User: What surface does this antibody Fv cover on its target, an antitoxin VbhA domain-containing protein from Cyanophyceae?

Target: MGSIGEIVRHAMYSNHLSAEAEHQLRKLLRGGCTLDDTRAFTQLQAAIVDGWVTQESRERWLQQTQREMVMLR

Starting Fv: VH: EVQLVESGGGLVQPGGSLRLSCAASGFFITTYLIHWVRQAPGKGLEWVAEFDILEDDKYYADSVKGRFTISADTSKNTAYLQMNSLRAEDTAVYYCARGSPPGFLLPGSGAFQYWGQGTLVTVSS VL: DIQMTQSPSSLSASVGDRVTITCRASQSVLDYLAWYQQKPGKAPKLLIYSASSLQSGVPSRFSGSRSGTDFTLTISSLQPEDFATYYCQQGLLGIITFGQGTKVEIK

Folding the sequences together gives this model.
């Protein structure tokens, strides 16, 4: 797995952040981050908020939440 | 109304086992990370474990790895903390807390708005 | 792992005083920083999230700020109900770490 910058660049290029990439990103961020890492991560956060980058983990969460709302009825 | 209610605390001898429960209402435990946090008498807060029930991902503090196991029963909307090989230093009030939805990367995702009342575990001869 | 060094460990103050509590992270935690208030026998109560965002229902006399890896909780005018123990907590993706706490007592 690459650096924080590599993960961010791949996610931005592919418009998608896999659950595996997200897991590695969490691991790298725990190890500390440079100013460049902070800038890259902030760009990724903004892209996710804008809908430019989708997240595998969030898609799974939305599907589960929709199914559970049906069960609450 | 979101509520978390811990139970199962008590007095246990060193080397013993105990299972704590965290019963949730007002939300499904599959939609948020569930955390355990403990506080020894007169001491500060110590994070113990995190469970992403939806992804079946579990994380533990080094102080409890290999001795504590988190689990859930989604049909009862309840998370559990199985504590084995208990030691005197495990004596604490144990809280469960609701974290963020899984995959939420915004800075607020690391904060806990909802906590249970806590359950006391005493490990003593 | 990320260490949170909270200071002071305790302080004495009078009603109306401006109180400042600090936390330093051993490495960058970005804005993944929360502040809690805890009274004896009670669970912690969230005051500040995202370093500076005030939680709903929390009085505006509480504020949080960040300068690099240094974080500050400020109570602008201490009230009788504010005598409690305060904790910072970093929550950067993956690991949760609390500061050791600051007890605010009546002078």
């Amino acid at each position: 797995m690459g650096s924080i910058g590599e993960i961010v660049r791949h996610a931005m290029y592919s418009n998608h952040l896999s659950a595996e990439a997200e897991h590695q990103l969490r691991k790298l961020l725990r190890g500390g981050c440079t100013l460049d890492d902070t800038r890259a991560f902030t760009q990724l956060q903004a892209a996710i908020v804008d809908g430019w980058v989708t997240q595998e983990s969030r898609e799974r969460w939305l599907q589960q939440t929709q199914r559970e709302m049906v069960m609450l009825r | 109304e979101v509520q978390l209610v811990e139970s199962g605390g008590g007095l246990v001898q060193p080397g013993g086992s105990l299972r704590l429960s965290c019963a949730a209402s007002g939300f499904f435990i599959t939609t948020y990370l569930i955390h355990w946090v403990r506080q020894a008498p007169g001491k500060g807060l110590e994070w113990v474990a995190e469970f992403d029930i939806l992804e079946d991902d579990k994380y533990y503090a080094d102080s409890v790895k290999g001795r504590f196991t988190i689990s859930a029963d989604t049909s009862k909307n309840t998370a559990y903390l199985q504590m084995n090989s208990l030691r005197a230093e495990d004596t604490a009030v144990y809280y469960c807390a609701r974290g963020s939805p899984p995959g939420f990367l915004l800075p607020g995702s690391g904060a806990f708005q909802y906590w249970g009342q806590g359950t006391l575990v005493t490990v003593s001869s | 792992d990320i260490q949170m060094t909270q200071s002071p460990s305790s302080l004495s103050a009078s009603v109306g005083d401006r109180v400042t509590i600090t936390c330093r992270a051993s490495q960058s935690v970005l804005d993944y920083l929360a502040w809690y208030q805890q009274k004896p026998g009670k669970a912690p109560k969230l005051l500040i999230y995202s370093a500076s965002s005030l939680q709903s229902g929390v009085p505006s006399r509480f504020s949080g700020s960040r300068s690099g890896t240094d974080f500050t909780l400020t109570i602008s005018s201490l009230q009788p109900e504010d005598f409690a123990t305060y904790y910072c907590q970093q929550g950067l993706l993956g690991i949760i770490t609390f500061g050791q706490g600051t007890k605010v007592e009546i002078k």

Model: It covers a mostly helical surface: a basic stretch from His23 to Arg30, a hydrophobic patch around Phe41, and a helix bearing Arg60, Trp61 and Glu68. All structures and outcomes here are computed, so gains and losses reflect predictions, not measured affinities.

Numbering is sequential along each chain. Binder residues carry VH or VL, and all others are the target's. Each step is compared with the baseline, the best design so far.

User: What about VH F28L with VL Y32P, L92P and G94R? VH Phe28 touches Glu68 and Leu72, VL Tyr32 meets Phe41 and Gln45, VL Leu92 touches Leu29, and VL Gly94 grazes Arg30.

Model: Predicted binding is about level, so the baseline stays. VL Pro32 loses steady contact, while VL Pro92's backbone and VH Glu50 engage Arg30, perhaps compensating.

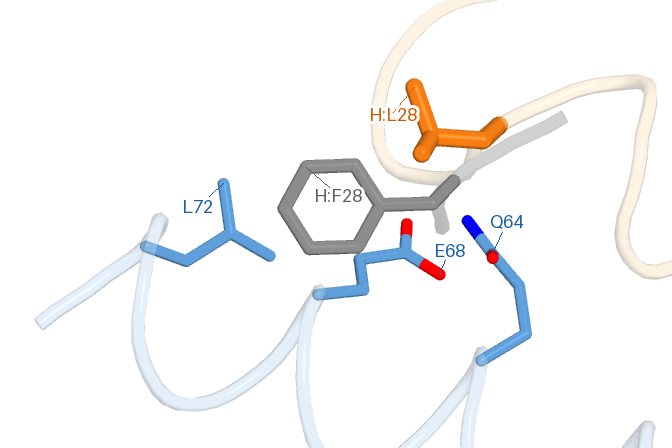
VH F28L, with the old side chain gray, the new one orange, and target residues Gln64, Glu68 and Leu72 blue. These views use one predicted model apiece and draw its polar contacts as dashes; the text follows the consensus of the predictions, so the two can differ.

User: And VH Y59W with VL L92F? The tyrosine hydrogen-bonds to His23, and the leucine rests against Leu29.

Model: This is a predicted gain and becomes the baseline. VH Trp59 spreads across His23, Arg26, Lys27 and Arg30, while VL Phe92 reaches Phe41. The broad indole plausibly suits the long aliphatic stems of those basic residues, though either mutation could contribute.

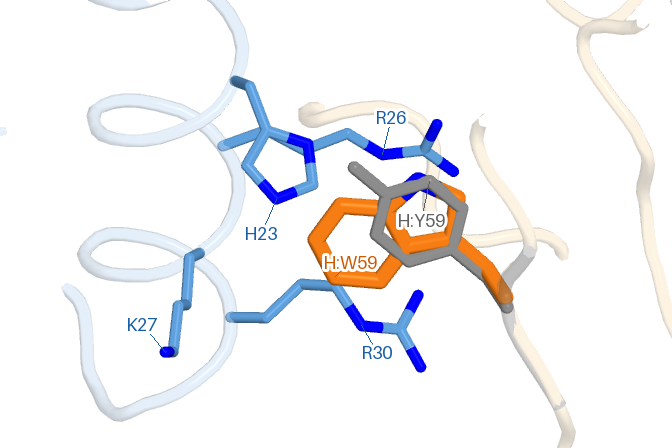
VH Y59W beside His23, Arg26, Lys27 and Arg30, with the old binder overlaid on the new pose.

User: How do VH T30H and P102L fare? The threonine hydrogen-bonds to Glu68, and the proline lies against Trp61.

Model: The calculation disfavors them. Histidine keeps the hydrogen bond, but leucine contacts Arg58 instead. Losing the proline ring against Trp61 may be the cost.

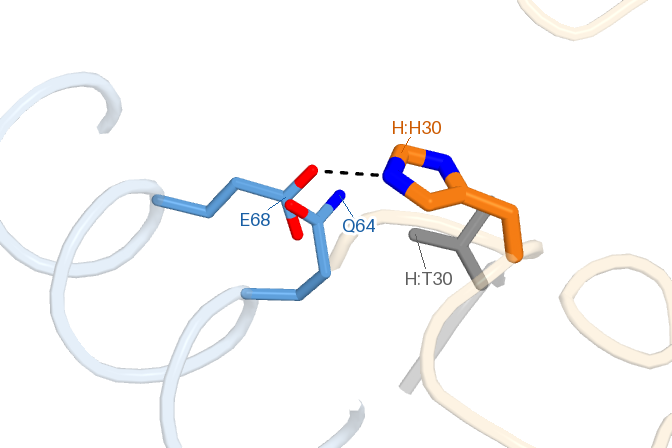
VH T30H near Gln64 and Glu68.

User: What of VH W59Q, P101F, L105Y and L106Y? In order, the old residues cover the basic stretch, touch Trp61, contact the Phe41 patch, and skim Gln45 and Ile48.

Model: They are predicted to impair binding. No reliable pose emerges, so contacts cannot explain the loss.

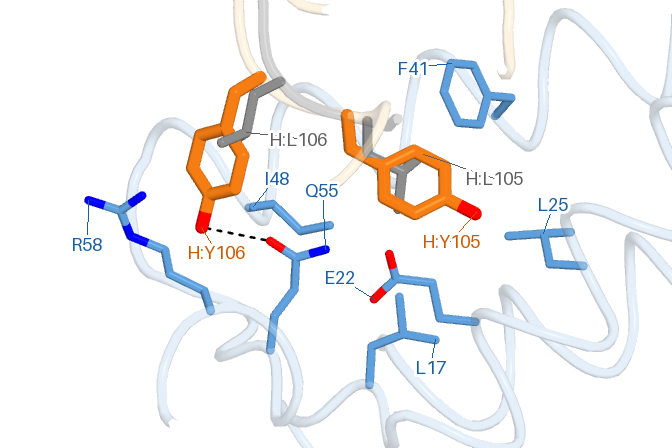
VH L105Y and L106Y with Glu22, Phe41, Ile48 and Arg58.

User: Suppose VH W59Y comes with VH L106V, replacing the indole on the basic stretch and that loosely contacting leucine?

Model: The design is predicted to bind more weakly. Tyrosine hydrogen-bonds to His23 but lacks the broad packing, a likely cost, and valine only grazes Gln45.

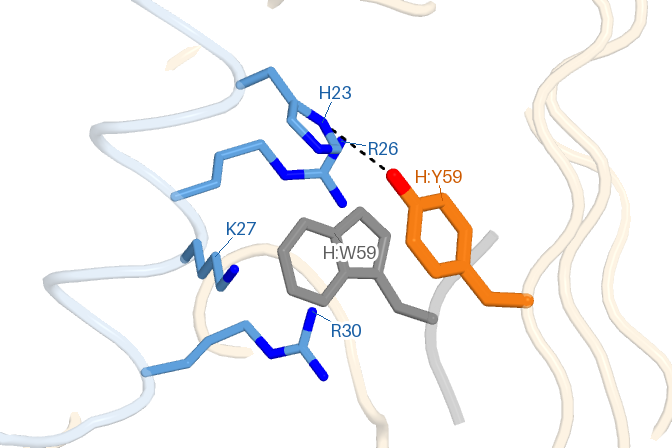
VH W59Y beside His23, Arg26, Lys27 and Arg30.

User: And VH L33G with L105F? VH Leu33 has no stable contact, while VH Leu105 touches Phe41, Leu44 and Ile48, its backbone bonding to Gln45.

Model: The calculation favors the pair, and both carry forward. VH Phe105 lies against Glu22 and Arg26, and VH Gly103 gains a backbone hydrogen bond to Gln55. VH Gly33 has no stable contact either, but may give CDR-H3 room to rearrange.

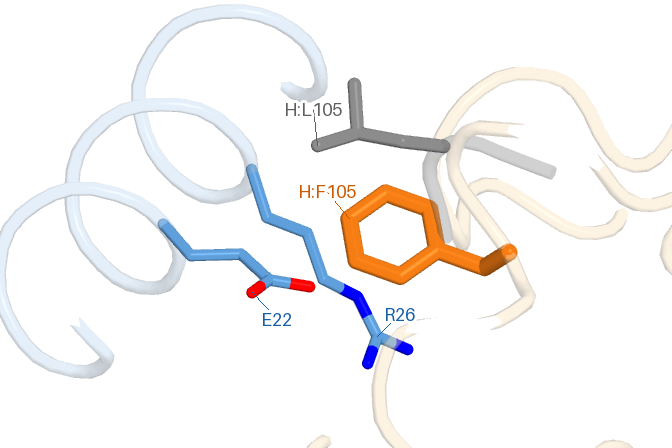
VH L105F near Glu22 and Arg26, with the old binder overlaid on the new pose.

User: What about VH T30S, E55Y, P101L and F105Y? The old residues respectively bond to Glu68, salt-bridge Arg60, touch Trp61, and cover Glu22 and Arg26.

Model: This step brings a large predicted loss. Serine and leucine keep their partners, but VH Tyr55 moves to Ala19 and His23, and VH Tyr105 to Phe41 and Ile48. The broken salt bridge probably contributes, as may VH Phe104 leaving Trp61.

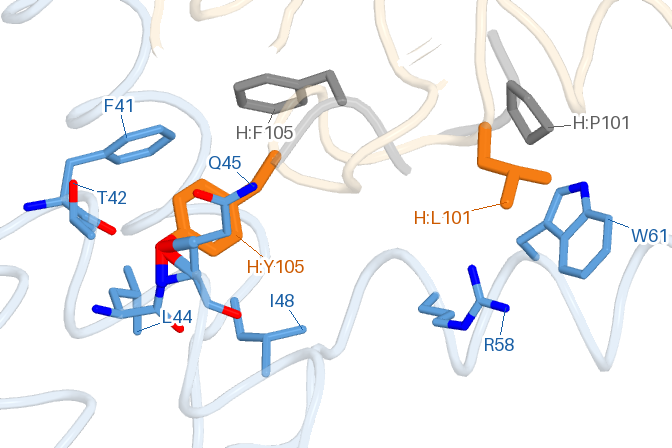
VH F105Y and P101L with Phe41, Ile48 and Trp61.

User: How about VH T31S and P102Q? Both old residues touch Trp61, and the threonine also bonds to Glu68.

Model: The prediction hardly moves, and the baseline stands. Serine preserves the hydrogen bonds, and glutamine lies against both Arg58 and Trp61, which may explain the tolerance.

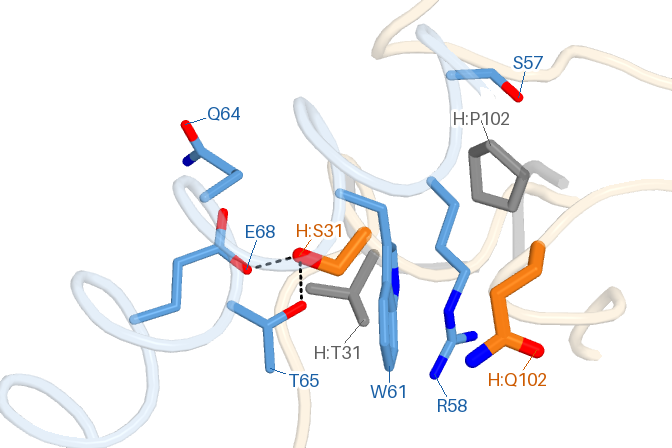
VH T31S and P102Q near Arg58, Trp61 and Glu68.

User: And VH F104Y with VL L93Q? The phenylalanine contacts Arg58 and Trp61, the leucine Leu29 and Phe41.

Model: The calculation finds little difference, so neither is kept. Tyrosine shifts to Arg26, glutamine retains Leu29, and VH Phe105 picks up Leu17, possibly balancing the lost packing.

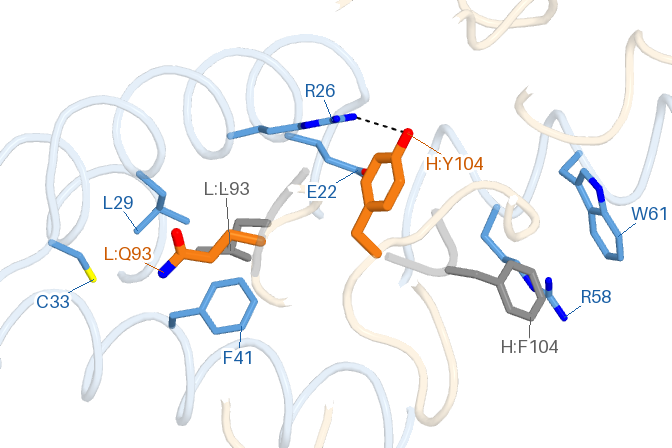
VH F104Y and VL L93Q with Arg26, Leu29, Phe41 and Trp61.

User: What do VH E55A and P107A do? The glutamate pairs with Arg60, and the proline skims the area around Ile48.

Model: Binding is predicted to weaken. The alanines only brush Arg60 and Gln45, respectively, again suggesting that the charge pair matters.

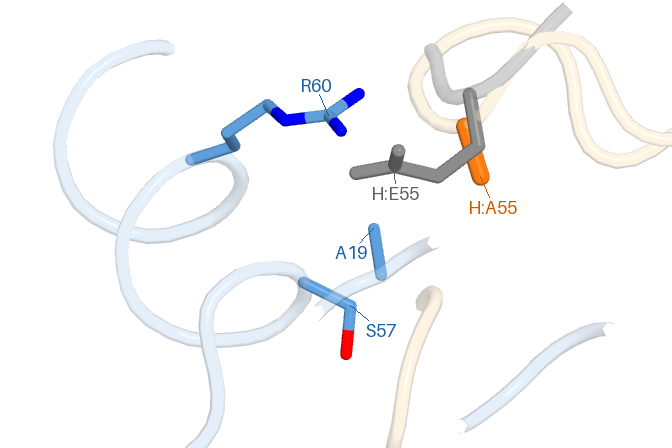
VH E55A near Ala19, Ser57 and Arg60.

User: Consider VH T31N with VL Y32W. The threonine engages Trp61 and Glu68, and the tyrosine hydrogen-bonds to Gln45.

Model: That gives a predicted loss. Asparagine keeps the hydrogen bonds but not the Trp61 packing. Tryptophan scarcely reaches Gln45, so the missing tyrosine hydroxyl may matter, although the first step loses it without a net penalty.

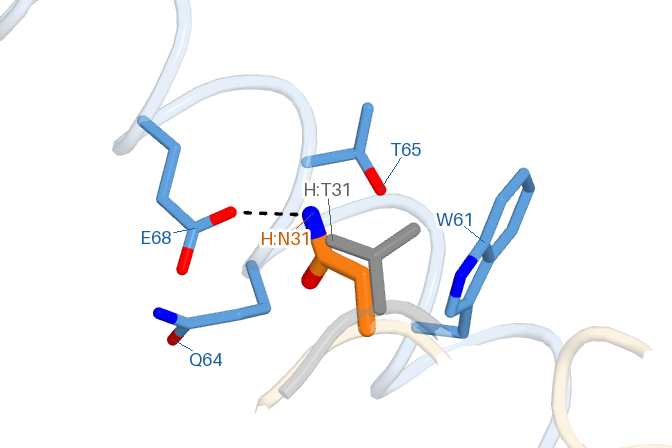
VH T31N beside Trp61, Gln64, Thr65 and Glu68.

User: What if VH W59Y accompanies VL G94S? The indole covers the basic stretch, where the glycine backbone bonds to Arg26 and Arg30.

Model: This combination is disfavored by the calculation. Tyrosine bonds to Arg26 and touches Arg30 but covers less, and serine loses the backbone bonds. Either could be responsible.

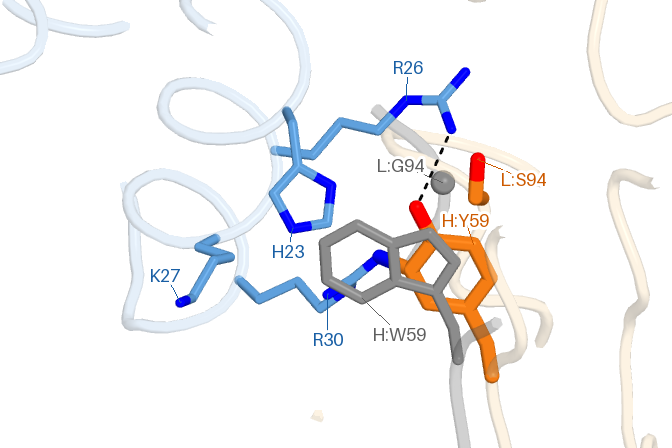
VH W59Y and VL G94S with His23, Arg26, Lys27 and Arg30.

User: And VH W59Y with VL F92L, replacing that indole and the ring against Thr38 and Phe41?

Model: Reverting both is predicted to impair binding. Tyrosine covers only Arg26 and Arg30, and leucine returns to Leu29. The larger pair seems to fill this surface better.

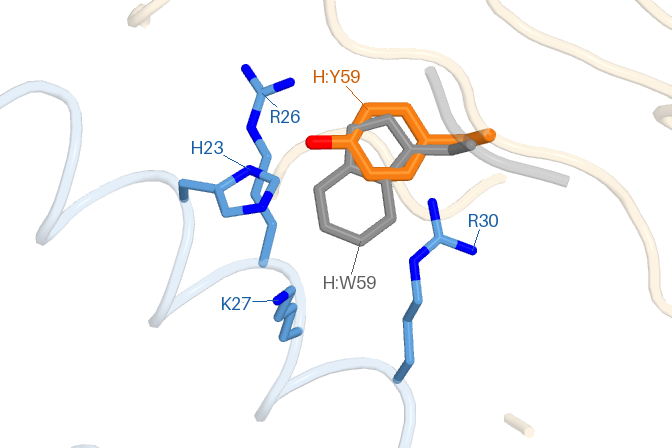
VH W59Y near His23, Arg26, Lys27 and Arg30.

User: What about VH T31L and VL F92S? The threonine meets Trp61 and Glu68, the phenylalanine Thr38 and Phe41.

Model: Predicted binding is roughly unchanged, and the baseline remains. Serine loses steady contact, while leucine spreads over Trp61, Gln64, Thr65 and Glu68. The effects may cancel.

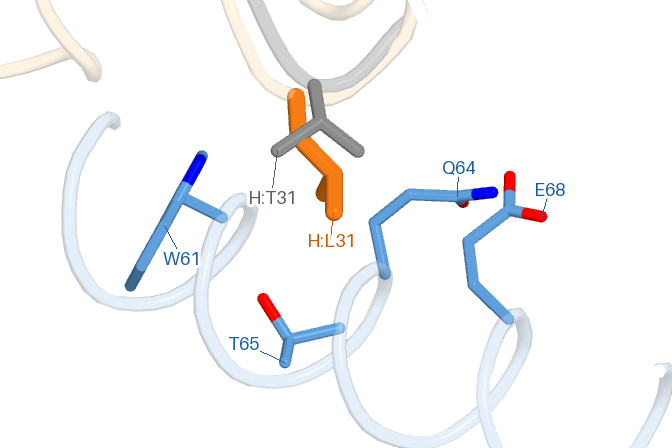
VH T31L beside Trp61, Gln64, Thr65 and Glu68.

User: How do VH T30S, T31W, P107L and G110N fare? Both threonines bond to Glu68, VH Thr31 also meets Trp61, the proline grazes Ile48, and the glycine lacks stable contact.

Model: This design is predicted to bind more tightly and becomes the baseline. VH Trp31 covers Thr65, Glu68 and Met69, and both it and VH Ser30 retain the hydrogen bonds. VH Leu107 rests on Ile48, while VH Asn110 finds no steady partner. Extra packing with polar contacts intact is a plausible reason.

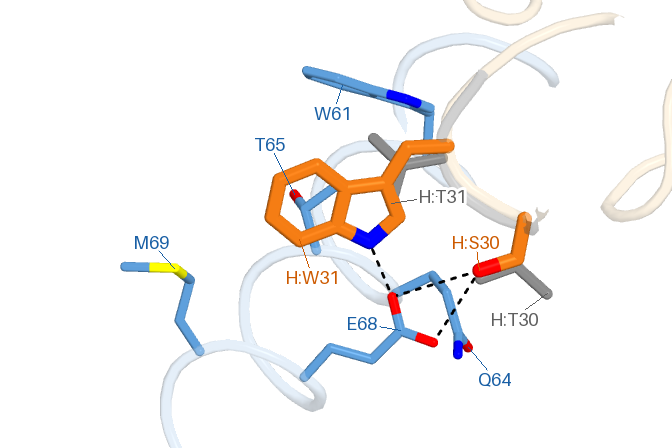
VH T31W and T30S with Trp61, Thr65, Glu68 and Met69.

User: And VL L30R with L93I? Both leucines touch Phe41, the first also Thr38 and the second Leu29.

Model: The result is a predicted loss. Arginine hydrogen-bonds to Thr42 and Gln45, and isoleucine keeps only Leu29. The new polar bonds apparently fail to repay the lost hydrophobic contact with Phe41.

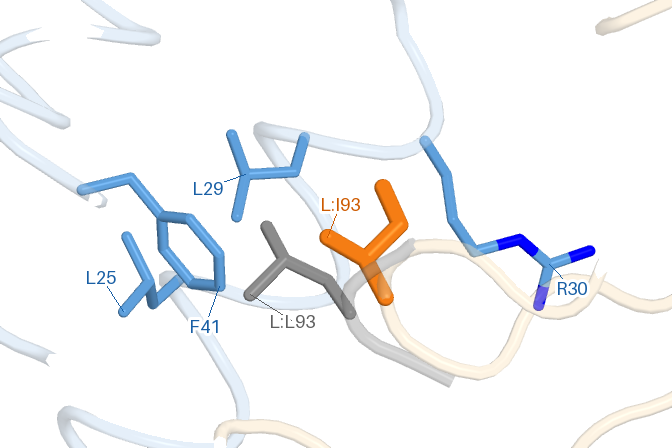
VL L93I near Leu25, Leu29, Arg30 and Phe41.

User: What of VH F104L and L106V? The phenylalanine lies against Arg58 and Trp61. The leucine now touches Glu22 and Phe41, its backbone bonding to Gln45.

Model: The calculation strongly disfavors them. VH Leu104 moves to Glu22, Leu25 and Arg26, and VH Val106 loses steady contact. VH Gly103 also releases Gln55, suggesting that these smaller side chains unseat the loop.

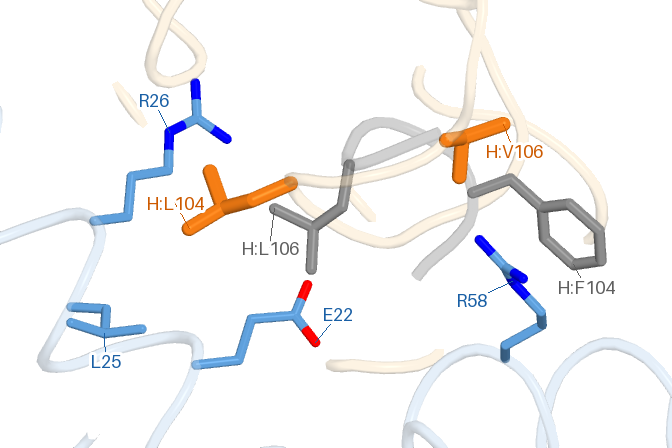
VH F104L and L106V with Glu22, Leu25, Arg26 and Arg58, the old binder overlaid on the new pose.

User: And VH D52N with F112L? Neither old residue steadily touches the target.

Model: They are predicted to improve binding, and both are kept. Asparagine only brushes Arg26 and leucine has no stable contact, so their own contacts do not explain it. The effect may be indirect, since VH Phe105 moves from Glu22 and Arg26 to the hydrophobic Leu29 and Phe41.

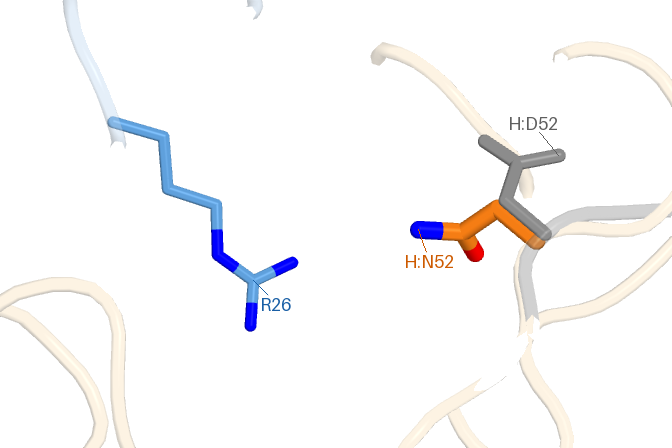
VH D52N near Arg26.

User: Which design is best overall?

Model: The baseline from that step, which is predicted to bind far more tightly than the start. It carries VH T30S, T31W, L33G, D52N, Y59W, L105F, P107L, G110N and F112L, plus VL L92F.

Final Fv: VH: EVQLVESGGGLVQPGGSLRLSCAASGFFISWYGIHWVRQAPGKGLEWVAEFNILEDDKWYADSVKGRFTISADTSKNTAYLQMNSLRAEDTAVYYCARGSPPGFFLLGSNALQYWGQGTLVTVSS VL: DIQMTQSPSSLSASVGDRVTITCRASQSVLDYLAWYQQKPGKAPKLLIYSASSLQSGVPSRFSGSRSGTDFTLTISSLQPEDFATYYCQQGFLGIITFGQGTKVEIK

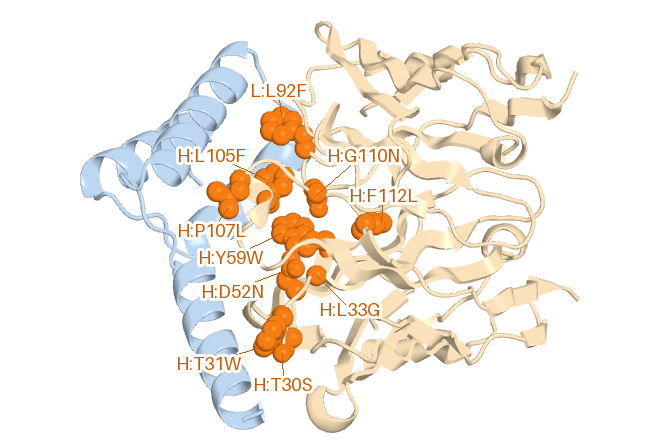
The final complex, with the target pale blue, the binder pale orange, and side chains that differ from the start as orange spheres.

User: What does this target want from a binder?

Model: The predictions favor broad side chains on its helices: tryptophan at VH 59 over His23, Arg26 and Lys27, and at VH 31 over Thr65, Glu68 and Met69. They favor acidic partners for its arginines, notably VH Glu55 for Arg60, and rings against Trp61, supplied by VH Pro101, Pro102 and Phe104. Around Phe41 they favor hydrophobic cover from VH Phe105 and Leu106 and VL Leu30, Tyr32 and Phe92.

Designs that shrink VH Trp59, remove the charge of VH Glu55, put valine at VH 106 or put arginine at VL 30 are all disfavored by the calculation. Every step combines mutations, so each single-position preference remains an inference.